# Shaping a nanobody against the Epsin-1 ENTH domain

Target, the ENTH domain of Schizosaccharomyces pombe Epsin-1: NFSKGYTDTQIKVRNATTNDSWGPSGTAMAEIAELTYDQNEMLEVMDIIDRRLNDKGKNWRHVFKSLSLLEYCLHNGSENVVRWAKDNIYIITTLREFVYVDDNGHDQGQNVRTKAKEITSLLEDEHALKEAR

Starting nanobody: QVQLQESGGGLVQPGGSLRLSCAASGFTFDDYYMYWVRQAPEKGLEWVSTINGASDQTYYKDSVKGRFTVSRDNAKNTLYLQMNSLKPEDAAQYYCAKSGGTGGSYVDGPKSRGQGTQVTVSS

The two are predicted to dock like this:
Amino acid sequence: NFSKGYTDTQIKVRNATTNDSWGPSGTAMAEIAELTYDQNEMLEVMDIIDRRLNDKGKNWRHVFKSLSLLEYCLHNGSENVVRWAKDNIYIITTLREFVYVDDNGHDQGQNVRTKAKEITSLLEDEHALKEAR
Amino acid sequence: QVQLQESGGGLVQPGGSLRLSCAASGFTFDDYYMYWVRQAPEKGLEWVSTINGASDQTYYKDSVKGRFTVSRDNAKNTLYLQMNSLKPEDAAQYYCAKSGGTGGSYVDGPKSRGQGTQVTVSS
């Protein structure tokens, strides 16, 4: 029963958005960006990004890496990624207020908030987005 | 197939309270952000509140902060909006919505939303 697991594309996105303190590689992001040129693959990529943006505060690296991958795909992937991001802008704009302070009192959420602000600004400025692509 | 059904609207006096519910099916509920949006007559959709799957991230439009509380019960696949200290400007059709849909926008709001429930505030 294939429907109980993740597809190969979804696995690639999950592997690119782990809690590891390193990664993903530029090669991994480029492979995912290339997949976005097929509409069905793009929707699979975006579904995992969406679900990882939804993660708990303690998994802030899932959120941060998913925003970073989205940003990469906005520059290097299909224009349908741009459409998806605009269609789902409420997720990105709310992450500008993401809060997670770890048990040691460190504000880990700042990385997420900063990336969300950068992506929101990119999406609202049509000229900047065209130039970046 | 994603299905969302809002309920709990009604008529209330200014200062009153209502609790909206949104029954969800057709997707893994706790994997997605959920939103509340609203629309007054002849106006565009207005974002109200957002909650993540674990409920540890909640967000509110400035005009409703301190008055509205979003929550979810993932065991019941249900999203809630507790609305206190209601004002005439809160009167609108309220919709719940799931993240990840296509065809949304800043202006038109998320396209994966239910039929809505009416909140009327009158003295």

The target site spans helical residues from D47 to N54 and from W84 to E97, plus the loops following each stretch. Numbering is sequential along each chain, rather than by an antibody scheme, and every replacement is in the binder. All structures and outcomes are computed predictions, not measurements. Each design is compared with the template, the best design so far.

## Design 1

Q: Binder D31 forms a salt bridge with target R51, while G104 and S105 graze target D87. What follows from D to H at position 31, G to R at 104 and S to M at 105?

A: Predicted binding is far worse, so the template stays. No reliable pose emerges. Losing the salt bridge may contribute, but the replacements cannot be separated.

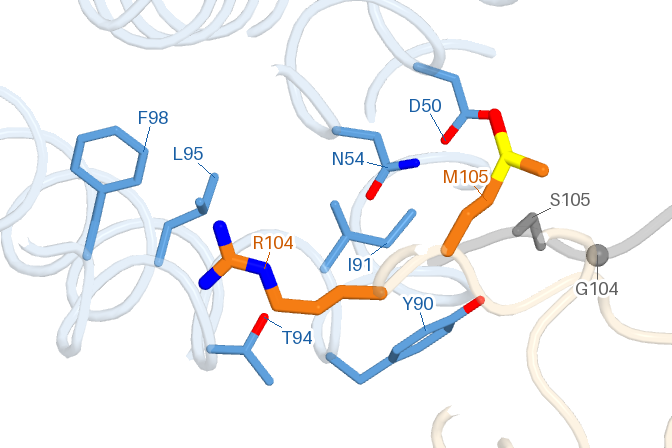
Replacements at 104 and 105 (old gray, overlaid on the new pose; new orange), with target D50, N54, Y90 and I91 in blue. Throughout, dashed lines are the polar contacts of just the one model drawn; the text follows the consensus of the predictions, so the two can differ.

## Design 2

Q: With the same starting contacts, what about D to E at position 31 and S to D at 105?

A: Predicted binding is about level, and the template stays. E31 preserves the salt bridge, suggesting either acid serves, while D105 brushes target R83.

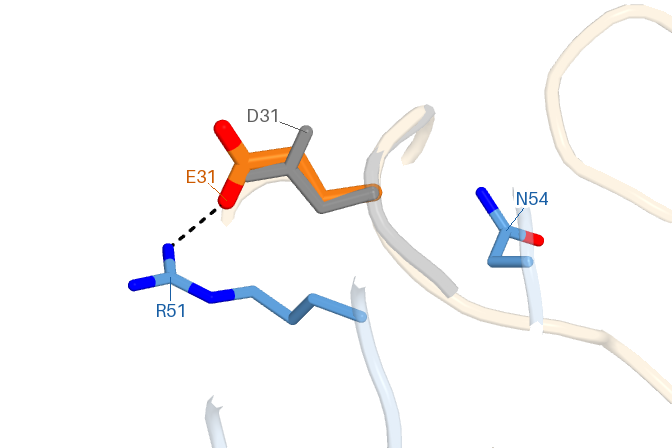
D to E at 31, with target R51 and N54.

## Design 3

Q: In CDR3, the G103 backbone hydrogen-bonds to target D87. How does G to P at position 103 fare alongside D to E at 31?

A: The pair is expected to help slightly and becomes the template. E31 keeps its contacts, and P103 rests against target M42, N80, R83 and W84. That packing may offset lost backbone hydrogen bonds.

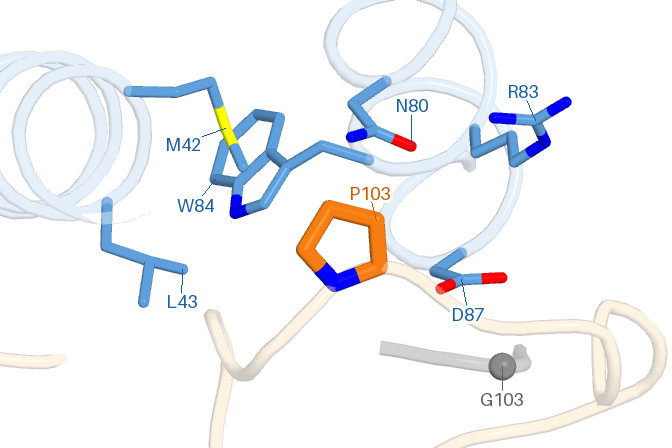
G to P at 103, overlaid, with target M42, N80, R83 and W84.

## Design 4

Q: Binder A54 lies against target K56, and the G100 backbone hydrogen-bonds to target D50 and N88. What do A to E at position 54 and G to N at 100 do?

A: They are expected to hurt greatly and are dropped. The binder cannot be placed reliably; perhaps position 100 has no room for a side chain.

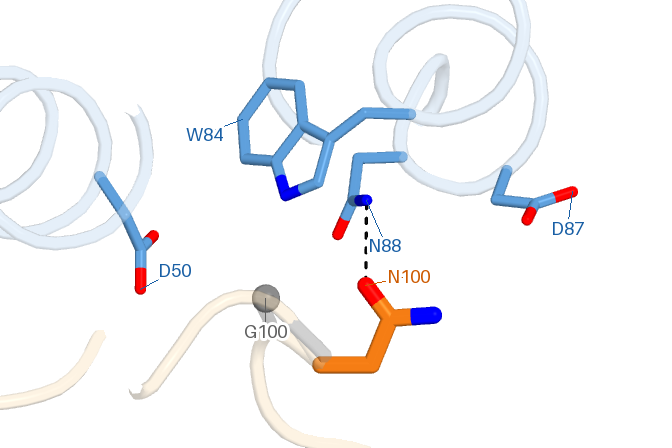
G to N at 100, with target D50, W84, D87 and N88.

## Design 5

Q: Binder Y33 touches target L53, N54 and I91, hydrogen-bonding to the L53 backbone. T102 touches target L43, and K111 pairs with target D87. What about Y to L at position 33, T to G at 102 and K to G at 111?

A: This design is predicted to bind better and becomes the template. L33 retains target N54 and I91, G102 grazes target D87, and G111 has no lasting contact. Contacts are mostly lost, including P103's with target M42 and N80, so they do not explain the gain.

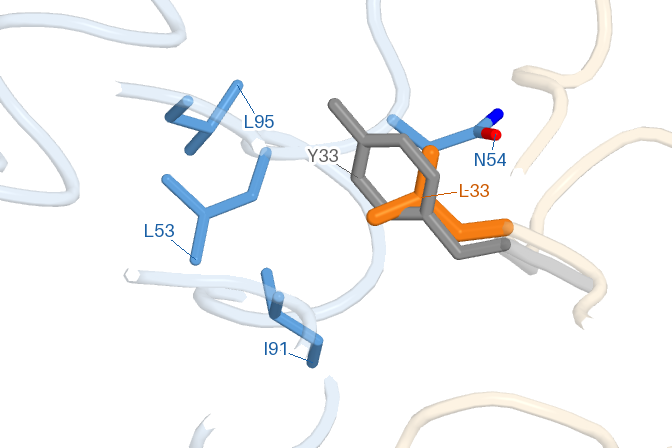
Y to L at 33, with target L53, N54, I91 and L95.

## Design 6

Q: Binder G100 bonds through its backbone to target D50 and N88. What does G to Y at position 100 do alone?

A: It is predicted to bind far worse and is discarded. Y100 only skims target D50, W84 and N88, and both hydrogen bonds disappear. Glycine's small size or flexibility probably allows the close approach.

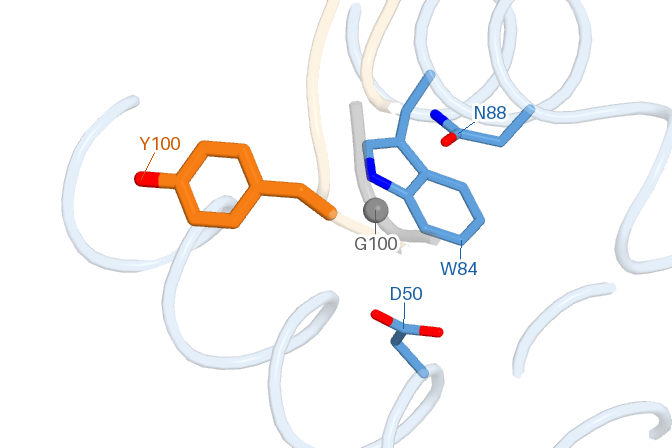
G to Y at 100, with target D50, W84 and N88.

## Design 7

Q: Binder E31 pairs with target R51, and S105 now lacks a consistent partner. What about E to D at position 31 and S to E at 105?

A: Little change is expected, and the template stands. D31 keeps the salt bridge, and E105 grazes target L43. At 31, the acid's length seems unimportant.

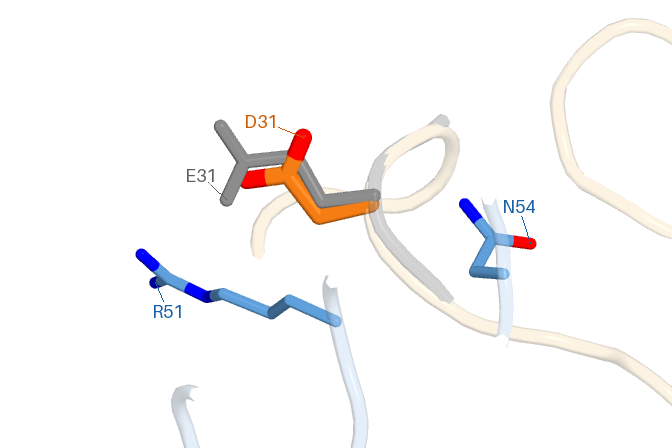
E to D at 31, with target R51 and N54.

## Design 8

Q: Binder G100 bonds to target D50 and N88, while P103 now brushes target D87. How do G to S at position 100 and P to H at 103 fare?

A: They are expected to hurt badly and are dropped. The pose shifts, with S100 grazing target N88 and H103 grazing target L43 and W84. Even serine may disturb position 100, although H103 could share responsibility.

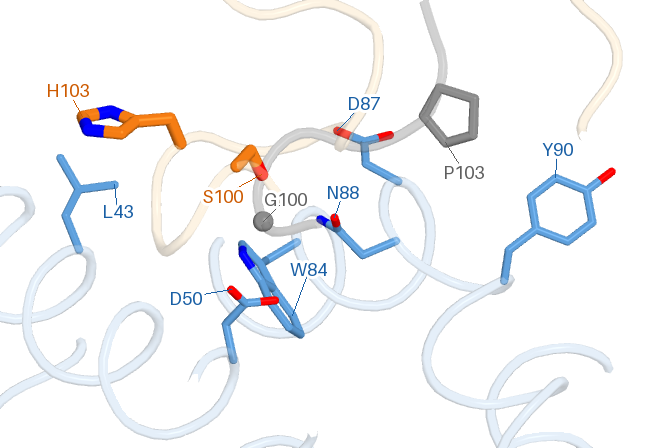
Replacements at 100 and 103, with target L43, D50, W84 and N88.

## Design 9

Q: Binder T50 touches target T94, S99 bonds to target D50 and touches I91, and G102 skims target D87. What follows from T to N at position 50, S to K at 99 and G to N at 102?

A: Far worse binding is predicted, so the template stays. Lysine might crowd the site at 99, but without a dependable pose the cause is uncertain.

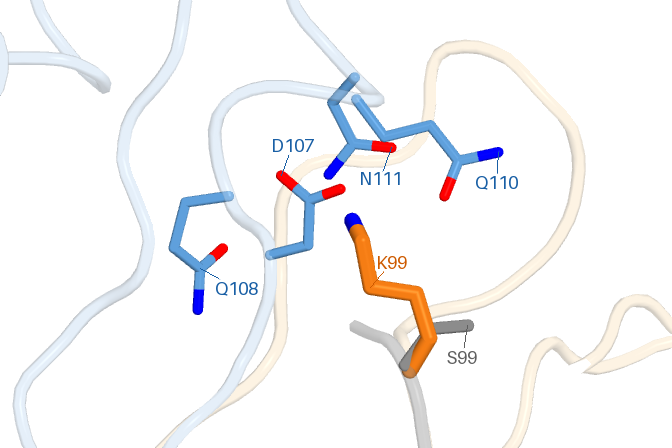
S to K at 99, overlaid on the new pose, with target D107, Q108, Q110 and N111.

## Design 10

Q: Binder L33 contacts target N54 and I91, and P103 grazes target D87. What about L to F at position 33 and P to G at 103?

A: The pair is expected to hurt slightly and is not kept. F33 adds contact with target L53, and the G103 backbone bonds to target D87. These added contacts leave the decline unexplained.

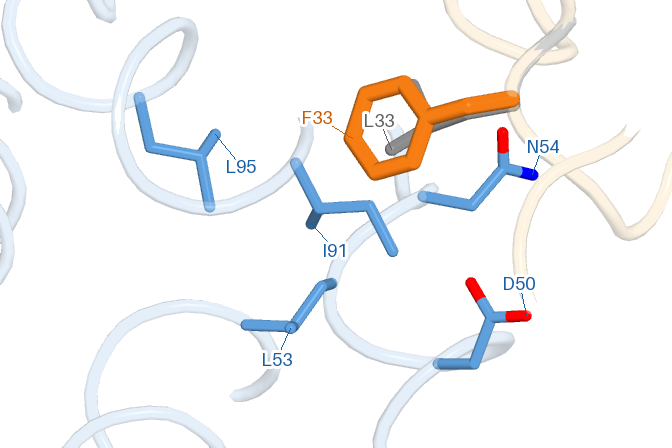
L to F at 33, with target L53, N54 and I91.

## Design 11

Q: Binder P103 has only glancing contact with target D87. What does P to L at position 103 do?

A: It is predicted to bind better and becomes the template. L103 lies against target Y90 and bonds backbone to backbone with target D87. Leucine offers a nonpolar side chain with reach and the backbone NH that proline lacks, and both plausibly help.

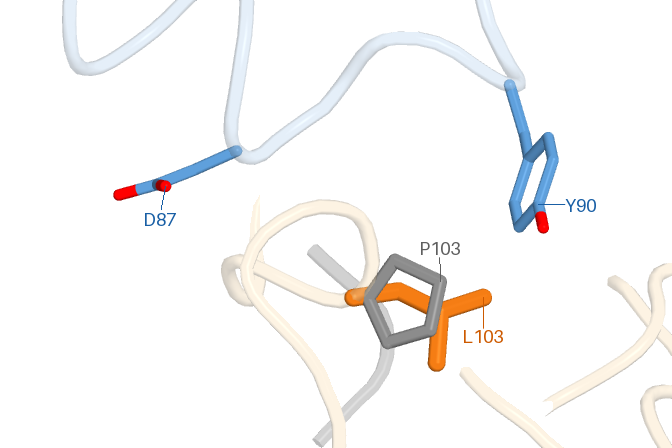
P to L at 103, with target D87 and Y90.

## Design 12

Q: Binder T58 and Y106 lack stable target contacts, and S105 brushes target K86 and D87. How do T to I at position 58, S to D at 105 and Y to S at 106 fare?

A: They are expected to hurt greatly and are dropped. No trustworthy pose results. Positions 58 or 106 may support the binder's own shape.

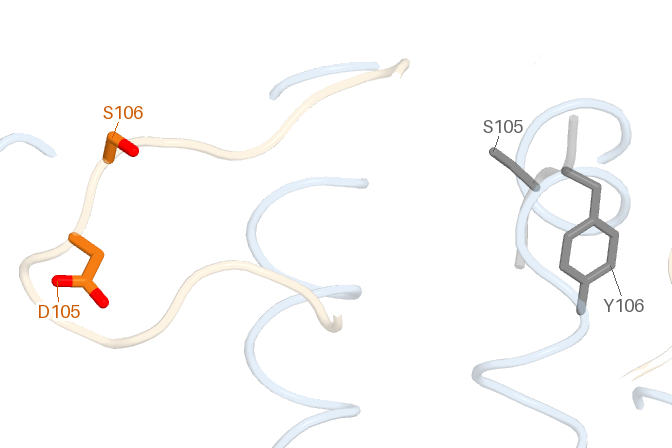
Replacements at 105 and 106, overlaid, with no target residue close enough to draw.

## Design 13

Q: What does S to D at position 105, beside target K86 and D87, do alone?

A: Predicted binding is essentially unchanged, and the template stays. D105 makes no persistent contact, suggesting serine's light touch contributes little.

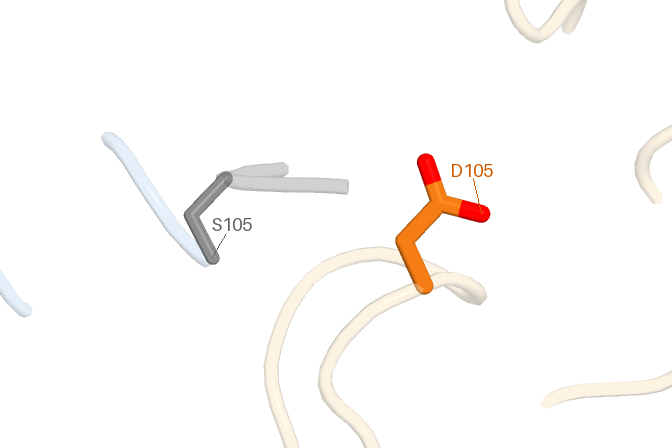
S to D at 105, overlaid, with no target residue close enough to draw.

## Design 14

Q: Binder L33 touches target N54 and I91, G102 bonds to target N88, and L103 engages target D87 and Y90. What about L to F at position 33, G to H at 102 and L to N at 103?

A: This design is predicted to bind worse and is set aside. F33 adds target L53, H102 meets target L43 and W84, and N103 only grazes the surface. Losing the backbone bonds at 102 and 103, and leucine's packing, may outweigh the additions.

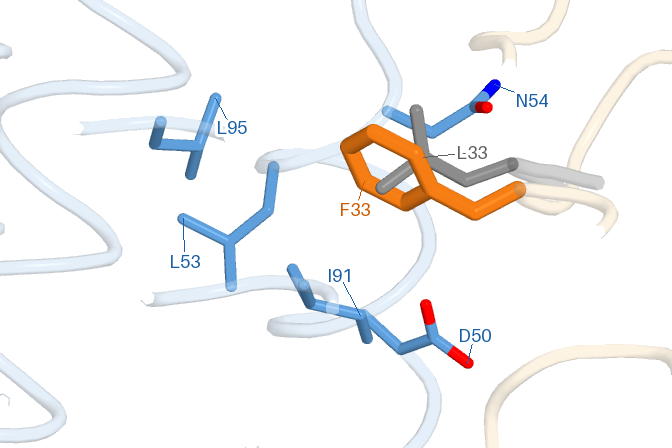
L to F at 33, with target L53, N54 and I91.

## Design 15

Q: In CDR2, A54 touches target K56, while Q57 touches target F98 and hydrogen-bonds to the V99 backbone. What follows from A to Y at position 54 and Q to L at 57?

A: They are expected to hurt, and the template stays. Y54 meets target D55 and K56. L57 keeps target F98, but its side chain cannot hydrogen-bond, and binder N52 loses its bond to target D55. These target loops seem to favor polar partners.

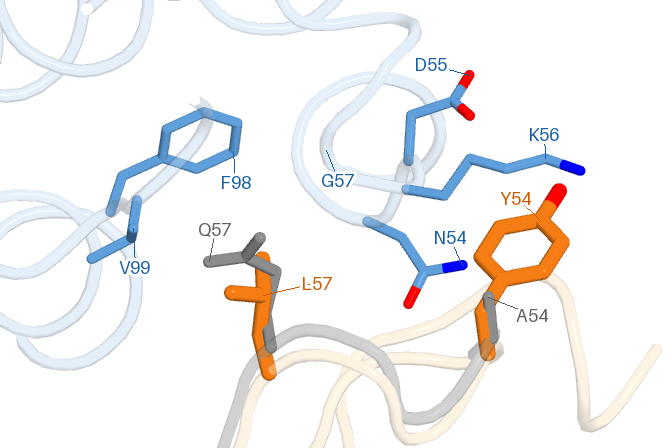
Replacements at 54 and 57, with target D55, K56, F98 and V99.

## Design 16

Q: Binder S105 skims target K86 and D87, and Y106 has no regular partner. What about S to D at position 105 with Y to G at 106?

A: Worse binding is predicted, and neither is kept. G106 grazes target D87, while G102 and L103 lose their backbone bonds to the target. Since D105 alone is neutral, removing tyrosine is the likely cause, perhaps by loosening CDR3.

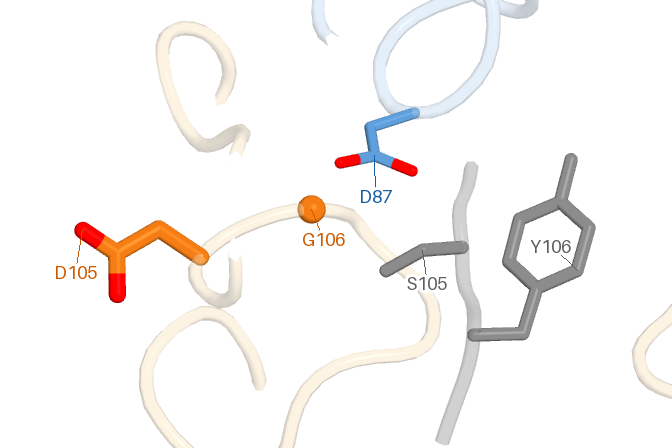
Replacements at 105 and 106, overlaid, with target D87.

## Design 17

Q: The binder's D30 backbone bonds to target N54, L103 engages target D87 and Y90, and Y106 lacks steady contact. How do D to S at position 30, L to S at 103 and Y to F at 106 fare?

A: They are expected to hurt severely and are dropped. S30 keeps its bond and F106 reaches target Y90, but S103 merely brushes target D87, and G101 and G102 lose their bonds to target N88. Removing leucine may unseat the loop, though its effect is not isolated.

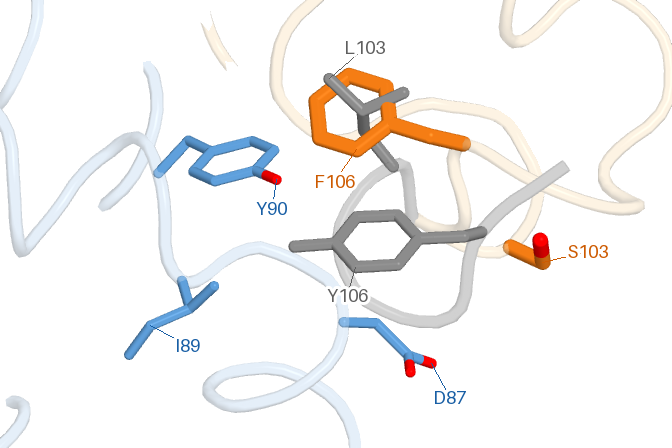
Replacements at 103 and 106, with target D87, I89 and Y90.

## What this target wants

Design 11 is best overall and is predicted to bind far better than the start. It carries E31, L33, G102, L103 and G111.

Final sequence: QVQLQESGGGLVQPGGSLRLSCAASGFTFDEYLMYWVRQAPEKGLEWVSTINGASDQTYYKDSVKGRFTVSRDNAKNTLYLQMNSLKPEDAAQYYCAKSGGGLGSYVDGPGSRGQGTQVTVSS

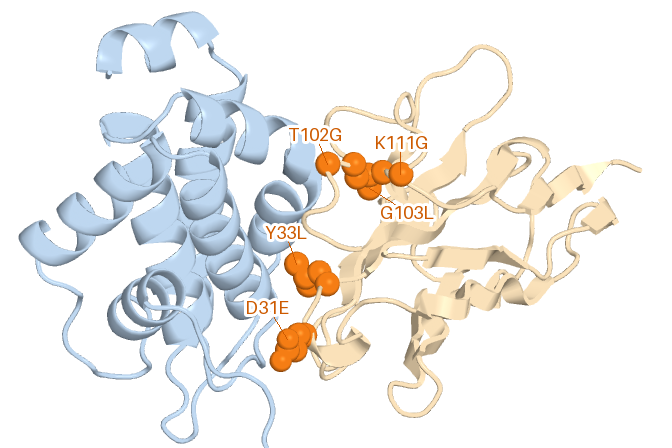
The final complex, with the target pale blue, the binder pale orange and changed side chains as orange spheres.

In CDR3, the predictions favor glycine at 100, in a glycine run whose backbone bonds to target N88, and leucine at 103 against target Y90. Single replacements support both choices.

In CDR1, they favor either acid at 31 facing target R51. Leucine at 33, beside target N54 and I91, appears preferable to an aromatic ring, though it is only tested in combination. In CDR2, polar N52 and Q57 bond to the target's loop backbones. Binder Y32, Y35, W47 and Y59 supply aromatic packing but are never varied.

The predictions argue against any side chain at 100 and, less firmly, against polar residues at 103, losing the hydrogen bond at 57, or removing the tyrosine at 106. An acid at 105 brings no expected benefit.